The binder covered a broad, partly hydrophobic surface of a ketosteroid isomerase-like protein from Sphingobacterium, where strands, helices and loops all contributed side chains. Several phenylalanines and aliphatic residues lay in this patch, among lysines, threonines and acidic groups.

Target sequence: MENQIENQIAEVLKGYALAINDAQTASIAAFYSEEGLFMPEGFKTLTKQDLSPEKSSNFLRKTDFKIEYTIEKIEVEENFAFVSATAKTSKKESATNDAVMKQTRDLFVLRKEEGSWKIYRYIFNNSTSHII

Starting sequence of the 94-residue minibinder: GFSFLRGLSPREQRETLRRILRRMLRMLLLVVLLDRGEENAEEEAEEEAEEAEDIDELAAAIRKAKKFVNPLVIALGLKAFGIPPEVVRYYFNN

This is the structural model for those sequences.
Amino acid sequence: MENQIENQIAEVLKGYALAINDAQTASIAAFYSEEGLFMPEGFKTLTKQDLSPEKSSNFLRKTDFKIEYTIEKIEVEENFAFVSATAKTSKKESATNDAVMKQTRDLFVLRKEEGSWKIYRYIFNNSTSHII
Amino acid sequence: GFSFLRGLSPREQRETLRRILRRMLRMLLLVVLLDRGEENAEEEAEEEAEEAEDIDELAAAIRKAKKFVNPLVIALGLKAFGIPPEVVRYYFNN
């Protein structure tokens, strides 16, 4: 039972990463609850409306932008799930043709809504913060 | 001042901040130019970012360029470019 639920949650995050990696920016908002918030470190909080389909997938394609989540823990409490993860992001550096890698600590809160799990809160910060 | 600059001389802090702002501007310009379909977007973004000489010019150019970029793409770009969050908060969110 709980392993089945955890698998469902892992598939949501995998799908989210695939949407980004395929530069399907029009698909991103659908992963979020209507009241969902995306809180990238240092940048303003984005609502589901802010994530609505727009153009501008060319940056992701041209830089070969990739994100990969490593799930470290899933804790399920009724209709909520709390996922601790790390993310590795890369992009192609055109001048050197080298991939540039960055890593963050990521927290997802998912809420089960009408039989599916939606991102209710997503926040990340740098695990190797240049602040330290 | 910015905590990540602690320990640097005032001249070093200014130079470090200038380099970071130029990187942020280059990223924003790249997104804008790619959205316009420019074939030489990377070269143009680099050249235009180099035209700004001081921190005030860089900040003004950032404020102008950010108006034309999708917020999701900005958030992902800032993550990929490793821009310090204090710099983002100070120069980009206002």

Both the structures and the changes in binding came from computational prediction, with nothing measured at the bench.

In the starting design, binder helix 4 supplied most of the interface, with its residues from P71 to F81 lying against target side chains that included F43, L51, F59 and F65. Binder helix 1 gathered M27, L30, V31 and L34 around the target's F59, while helix 5 and the tail after it met the target loop from E41 to K44. Each design carried one substitution and was compared with the reference, meaning the best design up to that point, which at first was the starting sequence.

L72F, early in binder helix 4, gave a better predicted binder. Leucine had rested against the target's T25, I28 and L51, and phenylalanine kept these neighbours while also reaching I20 and F38. Next door, binder P71 picked up the target's F43. The larger ring probably filled a hydrophobic recess that leucine had left partly empty, and this design became the reference.

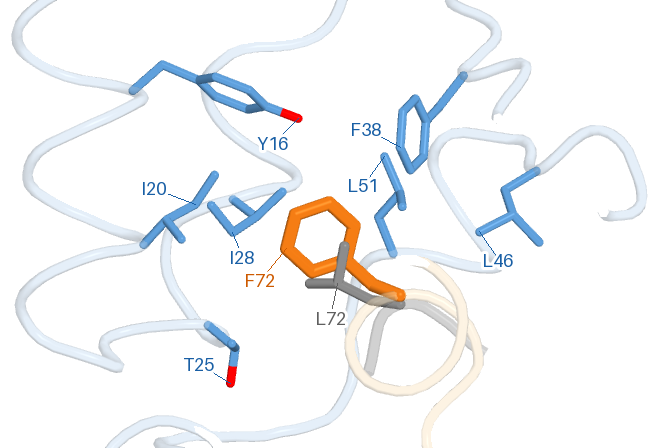
L72F with the old side chain in gray, the new one in orange, and target residues including I20, T25, I28, F38 and L51 in blue. The close-ups each come from a single predicted structure, whose polar contacts are dashed; a bond that most other predictions lack is treated as absent in the text.

With V73W at the next position, predicted binding was reduced. Valine had touched the target's F59, whereas tryptophan left that ring for T25, P53 and L60. Binder L76 also lost its contact with the target's L60, and a new salt bridge from binder K79 to target D106 did not rescue the design. The indole may have been too bulky to settle where valine sat, so the reference kept valine.

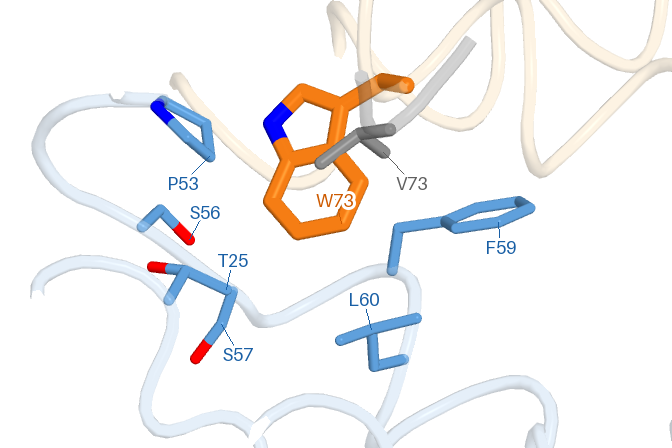
V73W among target residues T25, P53, S56, F59 and L60.

A80E, near the far end of helix 4, scored below the reference. Alanine had been tucked against the target's F65 and K91. Glutamate retained both, extended to T89 and K102, and formed a hydrogen bond with T89. An acid beside lysines looks attractive, so the contacts alone did not explain the result. One possibility is that confining a long, charged side chain and stripping away its water cost more than the new interactions returned.

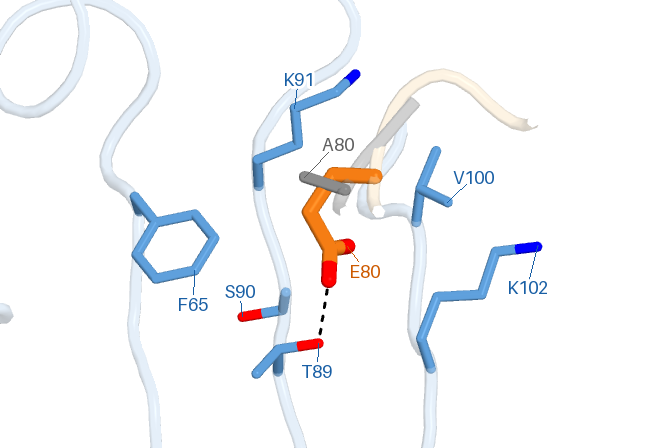
A80E with the target's F65, T89, K91 and K102.

A75L, in the middle of helix 4, was predicted to be severely damaging. The alanine methyl had sat against the target's P40 and F43, and leucine added F38 and L46. At the same time, binder I74 and L78 both came away from F43. This suggested a tight spot where extra bulk wedged the helix off the target, so that one side chain gained contacts at its neighbours' expense.

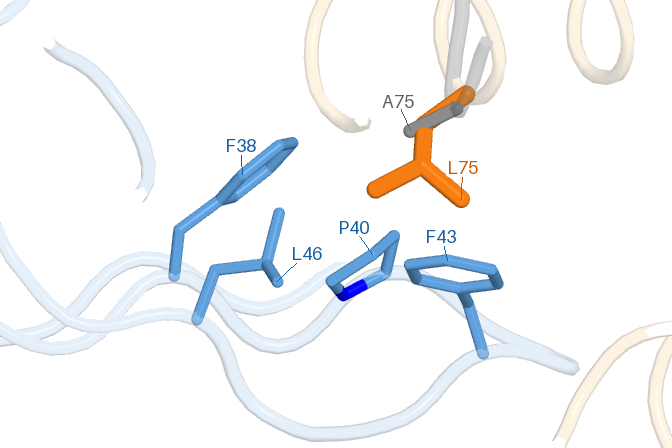
A75L beside target residues F38, P40, F43 and L46.

Predicted affinity fell sharply with N93F, in the binder's C-terminal tail. Asparagine had made hydrogen bonds to the backbone of the target's G42 and K44 while leaning on F43 and K44. Phenylalanine still touched F43 and K44, but its ring had no means of making those bonds, and binder V88 lost contact with F43 as well. The amide appeared to fasten the tail to this loop in a way that nonpolar contact could not replace.

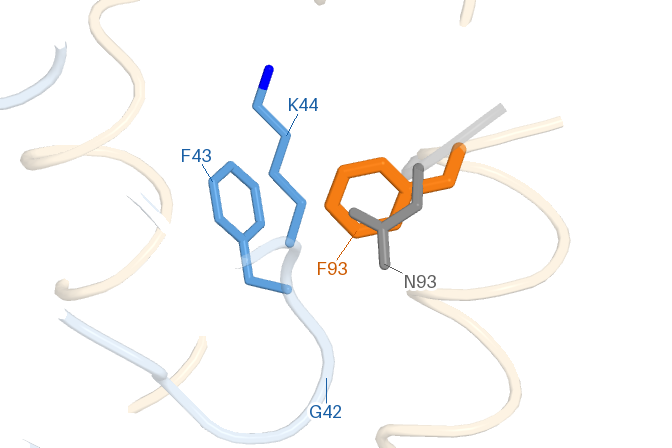
N93F and the target's G42, F43 and K44.

A80K made a much poorer predicted binder. Lysine stayed in contact with the target's F65 but gave up alanine's contact with K91, turning instead to T63 and hydrogen bonding to its backbone. Repulsion from nearby target lysines may have added to the penalty. Since side chains of either charge did worse than alanine, however, the simplest shared explanation was that position 80 had little room for a long, charged residue.

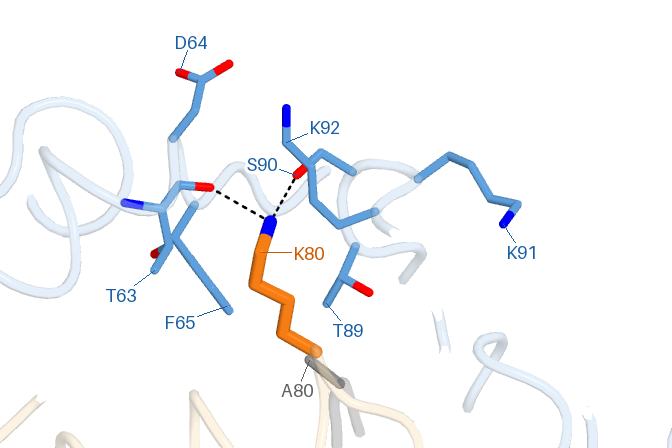
A80K with target residues including T63, F65 and K91.

N93V scored far below the reference. Valine touched only the target's F43, losing both the contact with K44 and asparagine's hydrogen bonds to the G42 and K44 backbone. A small hydrophobe had now fared badly here as well as a large one, which pointed to the missing polar group, more than size, as the likely cause.

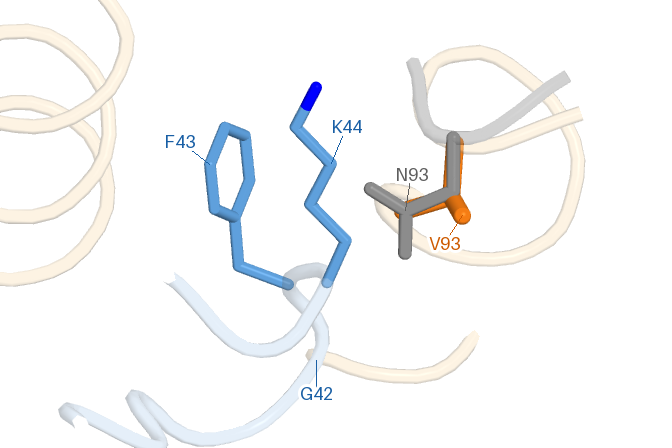
N93V next to target residues G42, F43 and K44.

With V73I, predicted binding improved. Isoleucine preserved valine's contact with the target's F59 and added P53, S56 and L60. Further along the helix, binder K79 gained a contact with target I67 and a salt bridge to D106. Unlike tryptophan, one extra carbon on the same branched framework seemed to fill the available space without sacrificing F59. The new reference carried both F72 and I73.

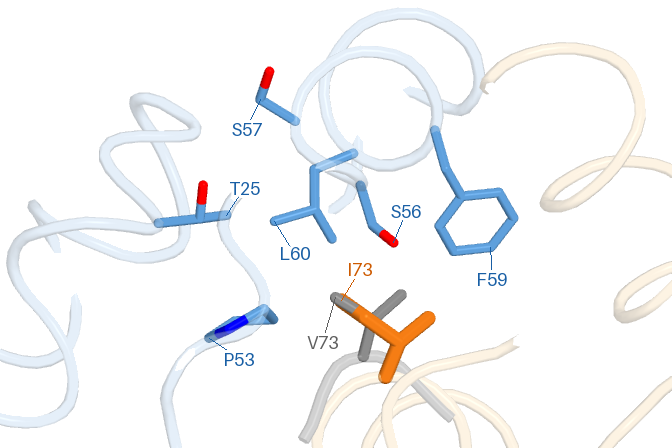
V73I among the target's P53, S56, F59 and L60.

F72L, which restored the original leucine in this background, lowered predicted affinity. Phenylalanine had been touching the target's I20, I28, F38, L51 and P53, of which leucine reached only I28 and L51. Binder P71 also lost its contacts with target F43 and D50. The aromatic ring was thus preferred with either valine or isoleucine beside it, and F72 stayed.

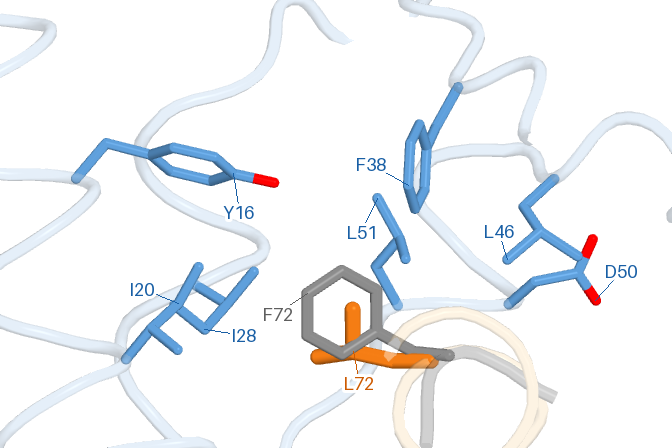
F72L with target residues including I20, I28, F38 and L51.

E46Q, in binder helix 2, gave a poorer predicted binder. Glutamate had only grazed the target's S94, and glutamine made no consistent contact with the target. Elsewhere, binder K79 lost its contact with target I67 and its salt bridge to D106. Removing a negative charge might have acted indirectly, but the local contacts offered no clear explanation.

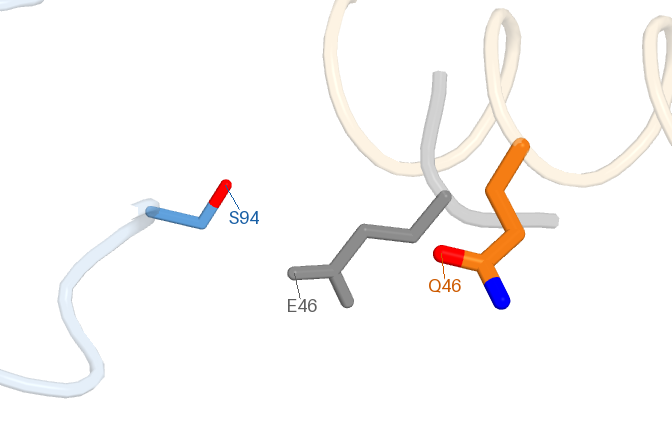
E46Q and the target's S94.

G82L, in the binder loop just after helix 4, greatly reduced predicted binding. Glycine had been in glancing contact with the target's K102, N126 and I131, while leucine merely brushed K102. Backbone hydrogen bonds appeared from binder L78 and F81 to target K102, but binder I73 lost the target's F59 and binder P71 lost D50. Glycine often ends a helix with backbone angles that other residues find costly, so leucine may have strained the turn and shifted the helix.

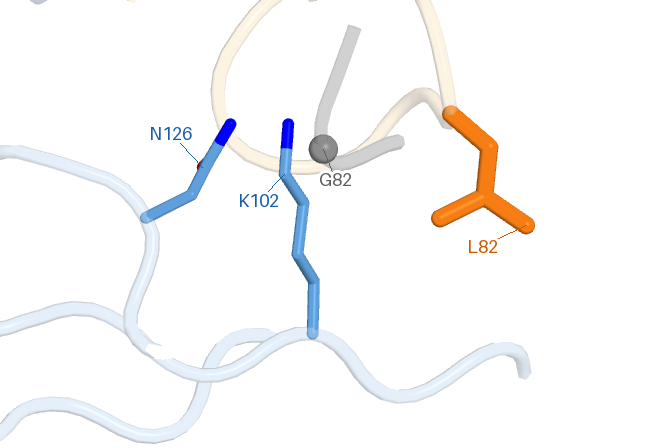
G82L near target residues K102 and N126.

G82I was also predicted to be damaging, though less so. Isoleucine likewise only skimmed the target's K102. Binder F81 again gained a backbone hydrogen bond to that lysine, while binder K79 exchanged its hydrogen bond to target T104 for simple contact. Neither hydrophobic replacement found a surface to bury itself against, consistent with glycine being useful here for the shape it allowed the loop.

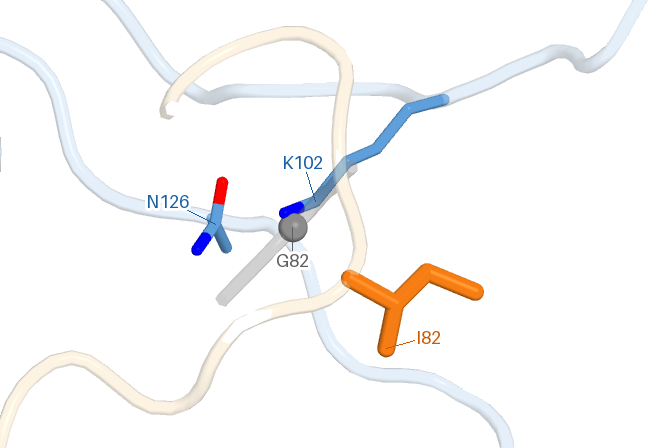
G82I with the target's K102 and N126.

L76Y, at the centre of helix 4, produced a far poorer predicted binder. Leucine had lain against the target's F65. With tyrosine, the binder could not be placed on the target with confidence, so there were no reliable new contacts to compare. A longer, rigid side chain with a polar tip may not have fitted this largely hydrophobic site, although that remained conjecture.

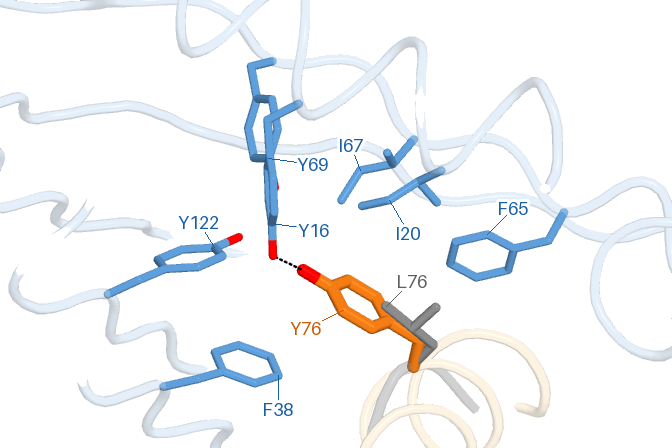
L76Y with target residues including Y16, F38, F65, I67 and Y122.

F81M, at the end of helix 4, was predicted to be advantageous. Phenylalanine had touched the target's K91 and V100, and methionine kept only K91. The gains lay elsewhere: binder D35 formed a hydrogen bond to target S56, binder N70 formed one to the backbone of target D50, and binder A80 reached target T89. A slimmer, flexible side chain perhaps let the surrounding interface settle more closely. M81 joined F72 and I73 in the reference.

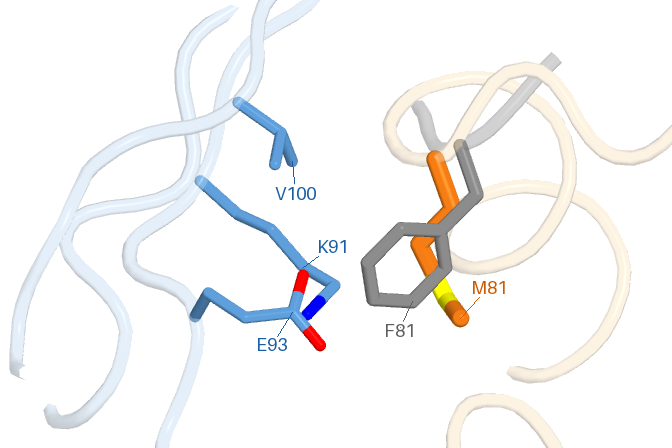
F81M beside the target's K91, E93 and V100.

Predicted affinity fell with K79I in helix 4. Lysine had laid its aliphatic stem along the target's I67, T89 and F124, and its amino group had made a hydrogen bond to T104 and a salt bridge with D106. Isoleucine kept only F124, and neighbouring binder A80 lost target T89 and S90. This site on the target's strands seemed to need reach and a charged tip, although the substitution removed both at once and could not separate them.

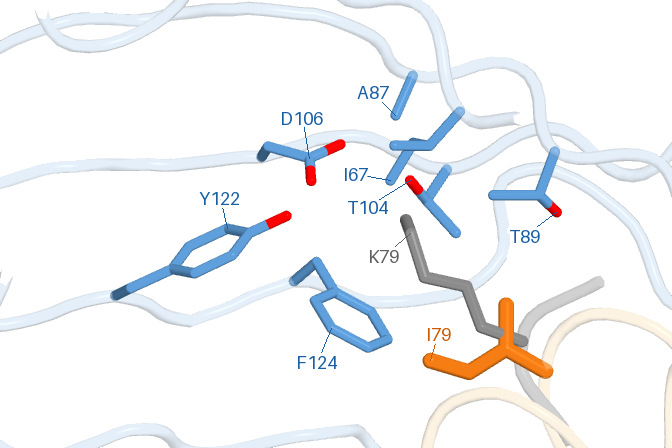
K79I among target residues I67, T89, T104, D106 and F124.

K79R left predicted binding essentially unchanged. Arginine preserved the salt bridge to the target's D106, the hydrogen bond to T104 and the contacts with T89 and F124, losing I67 but adding a hydrogen bond to Y122. That supported the idea that either long, basic side chain could do this job. With no clear gain, the reference retained lysine.

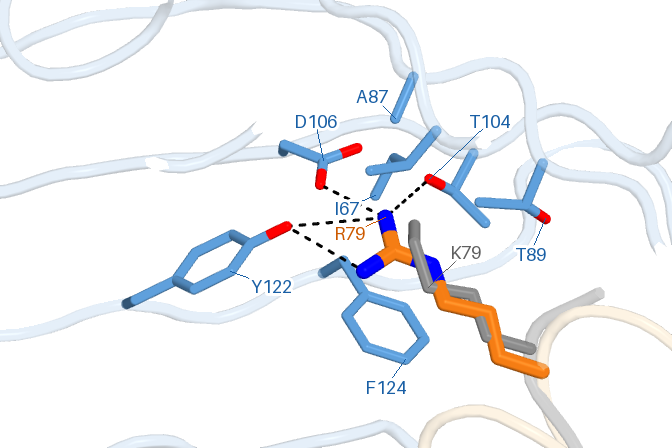
K79R among target residues T89, T104, D106, Y122 and F124.

N94K, at the binder's C-terminus, was predicted to be tolerated, scoring about level with the reference. Neither asparagine nor lysine held a lasting contact with the target, which probably explained why this position was indifferent to the change when binder N93 beside it had been so sensitive. The substitution was not carried forward.

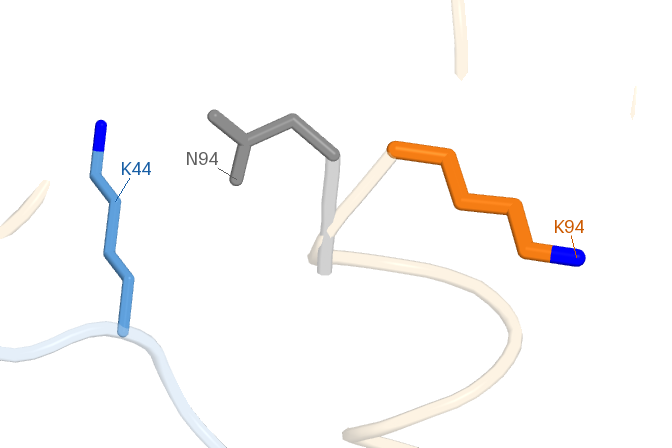
N94K and the target's K44.

The best design overall combined L72F, V73I and F81M. It scored far above the starting design, and its interface was predicted with confidence.

Its sequence: GFSFLRGLSPREQRETLRRILRRMLRMLLLVVLLDRGEENAEEEAEEEAEEAEDIDELAAAIRKAKKFVNPFIIALGLKAMGIPPEVVRYYFNN

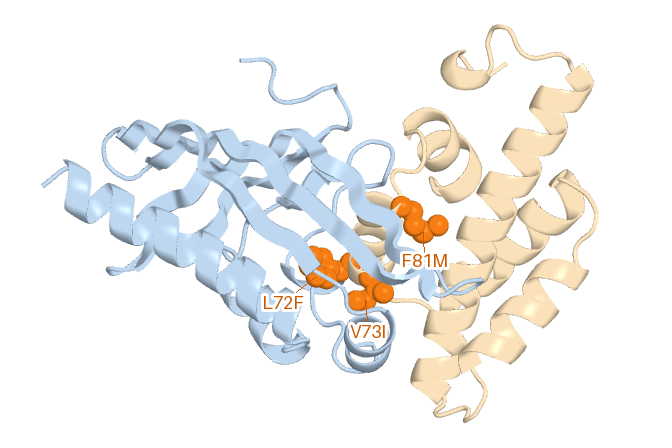
The whole final complex, with the target in pale blue, the binder in pale orange, and the side chains changed by L72F, V73I and F81M as orange spheres.

Against this target, the predictions favored a closely fitted helix 4 with side chains sized to each site. Binder position 72 did best with an aromatic ring reaching the target's I28, F38 and L51, and position 73 with a medium, branched aliphatic residue that spanned P53 and L60 while holding F59. Position 81 preferred methionine to phenylalanine beside the target's K91. Alanine suited binder positions 75 and 80, leucine suited 76, and glycine suited the turn at 82. Around this core, the hydrophobic face of binder helix 1 covered the target's F59, and binder I74, V88 and F92 lay against its F43. Binder R23 and R26 paired with target E93, and binder E42 with target K62, although none of these surrounding positions was varied.

The predictions also favored two polar anchors: lysine or arginine at binder position 79, reaching the target's T104 and D106, and asparagine at 93, bonded to the backbone of the target's G42 and K44. They argued against making either anchor hydrophobic, against tryptophan at 73, leucine at 75 or tyrosine at 76, against long charged residues at 80 or bulky aliphatic ones at 82, and, for less evident reasons, against replacing binder E46 with glutamine. Extra contacts from a larger side chain were not enough by themselves, and added bulk improved predicted binding only at 72 and 73, where there appeared to be hydrophobic space to fill.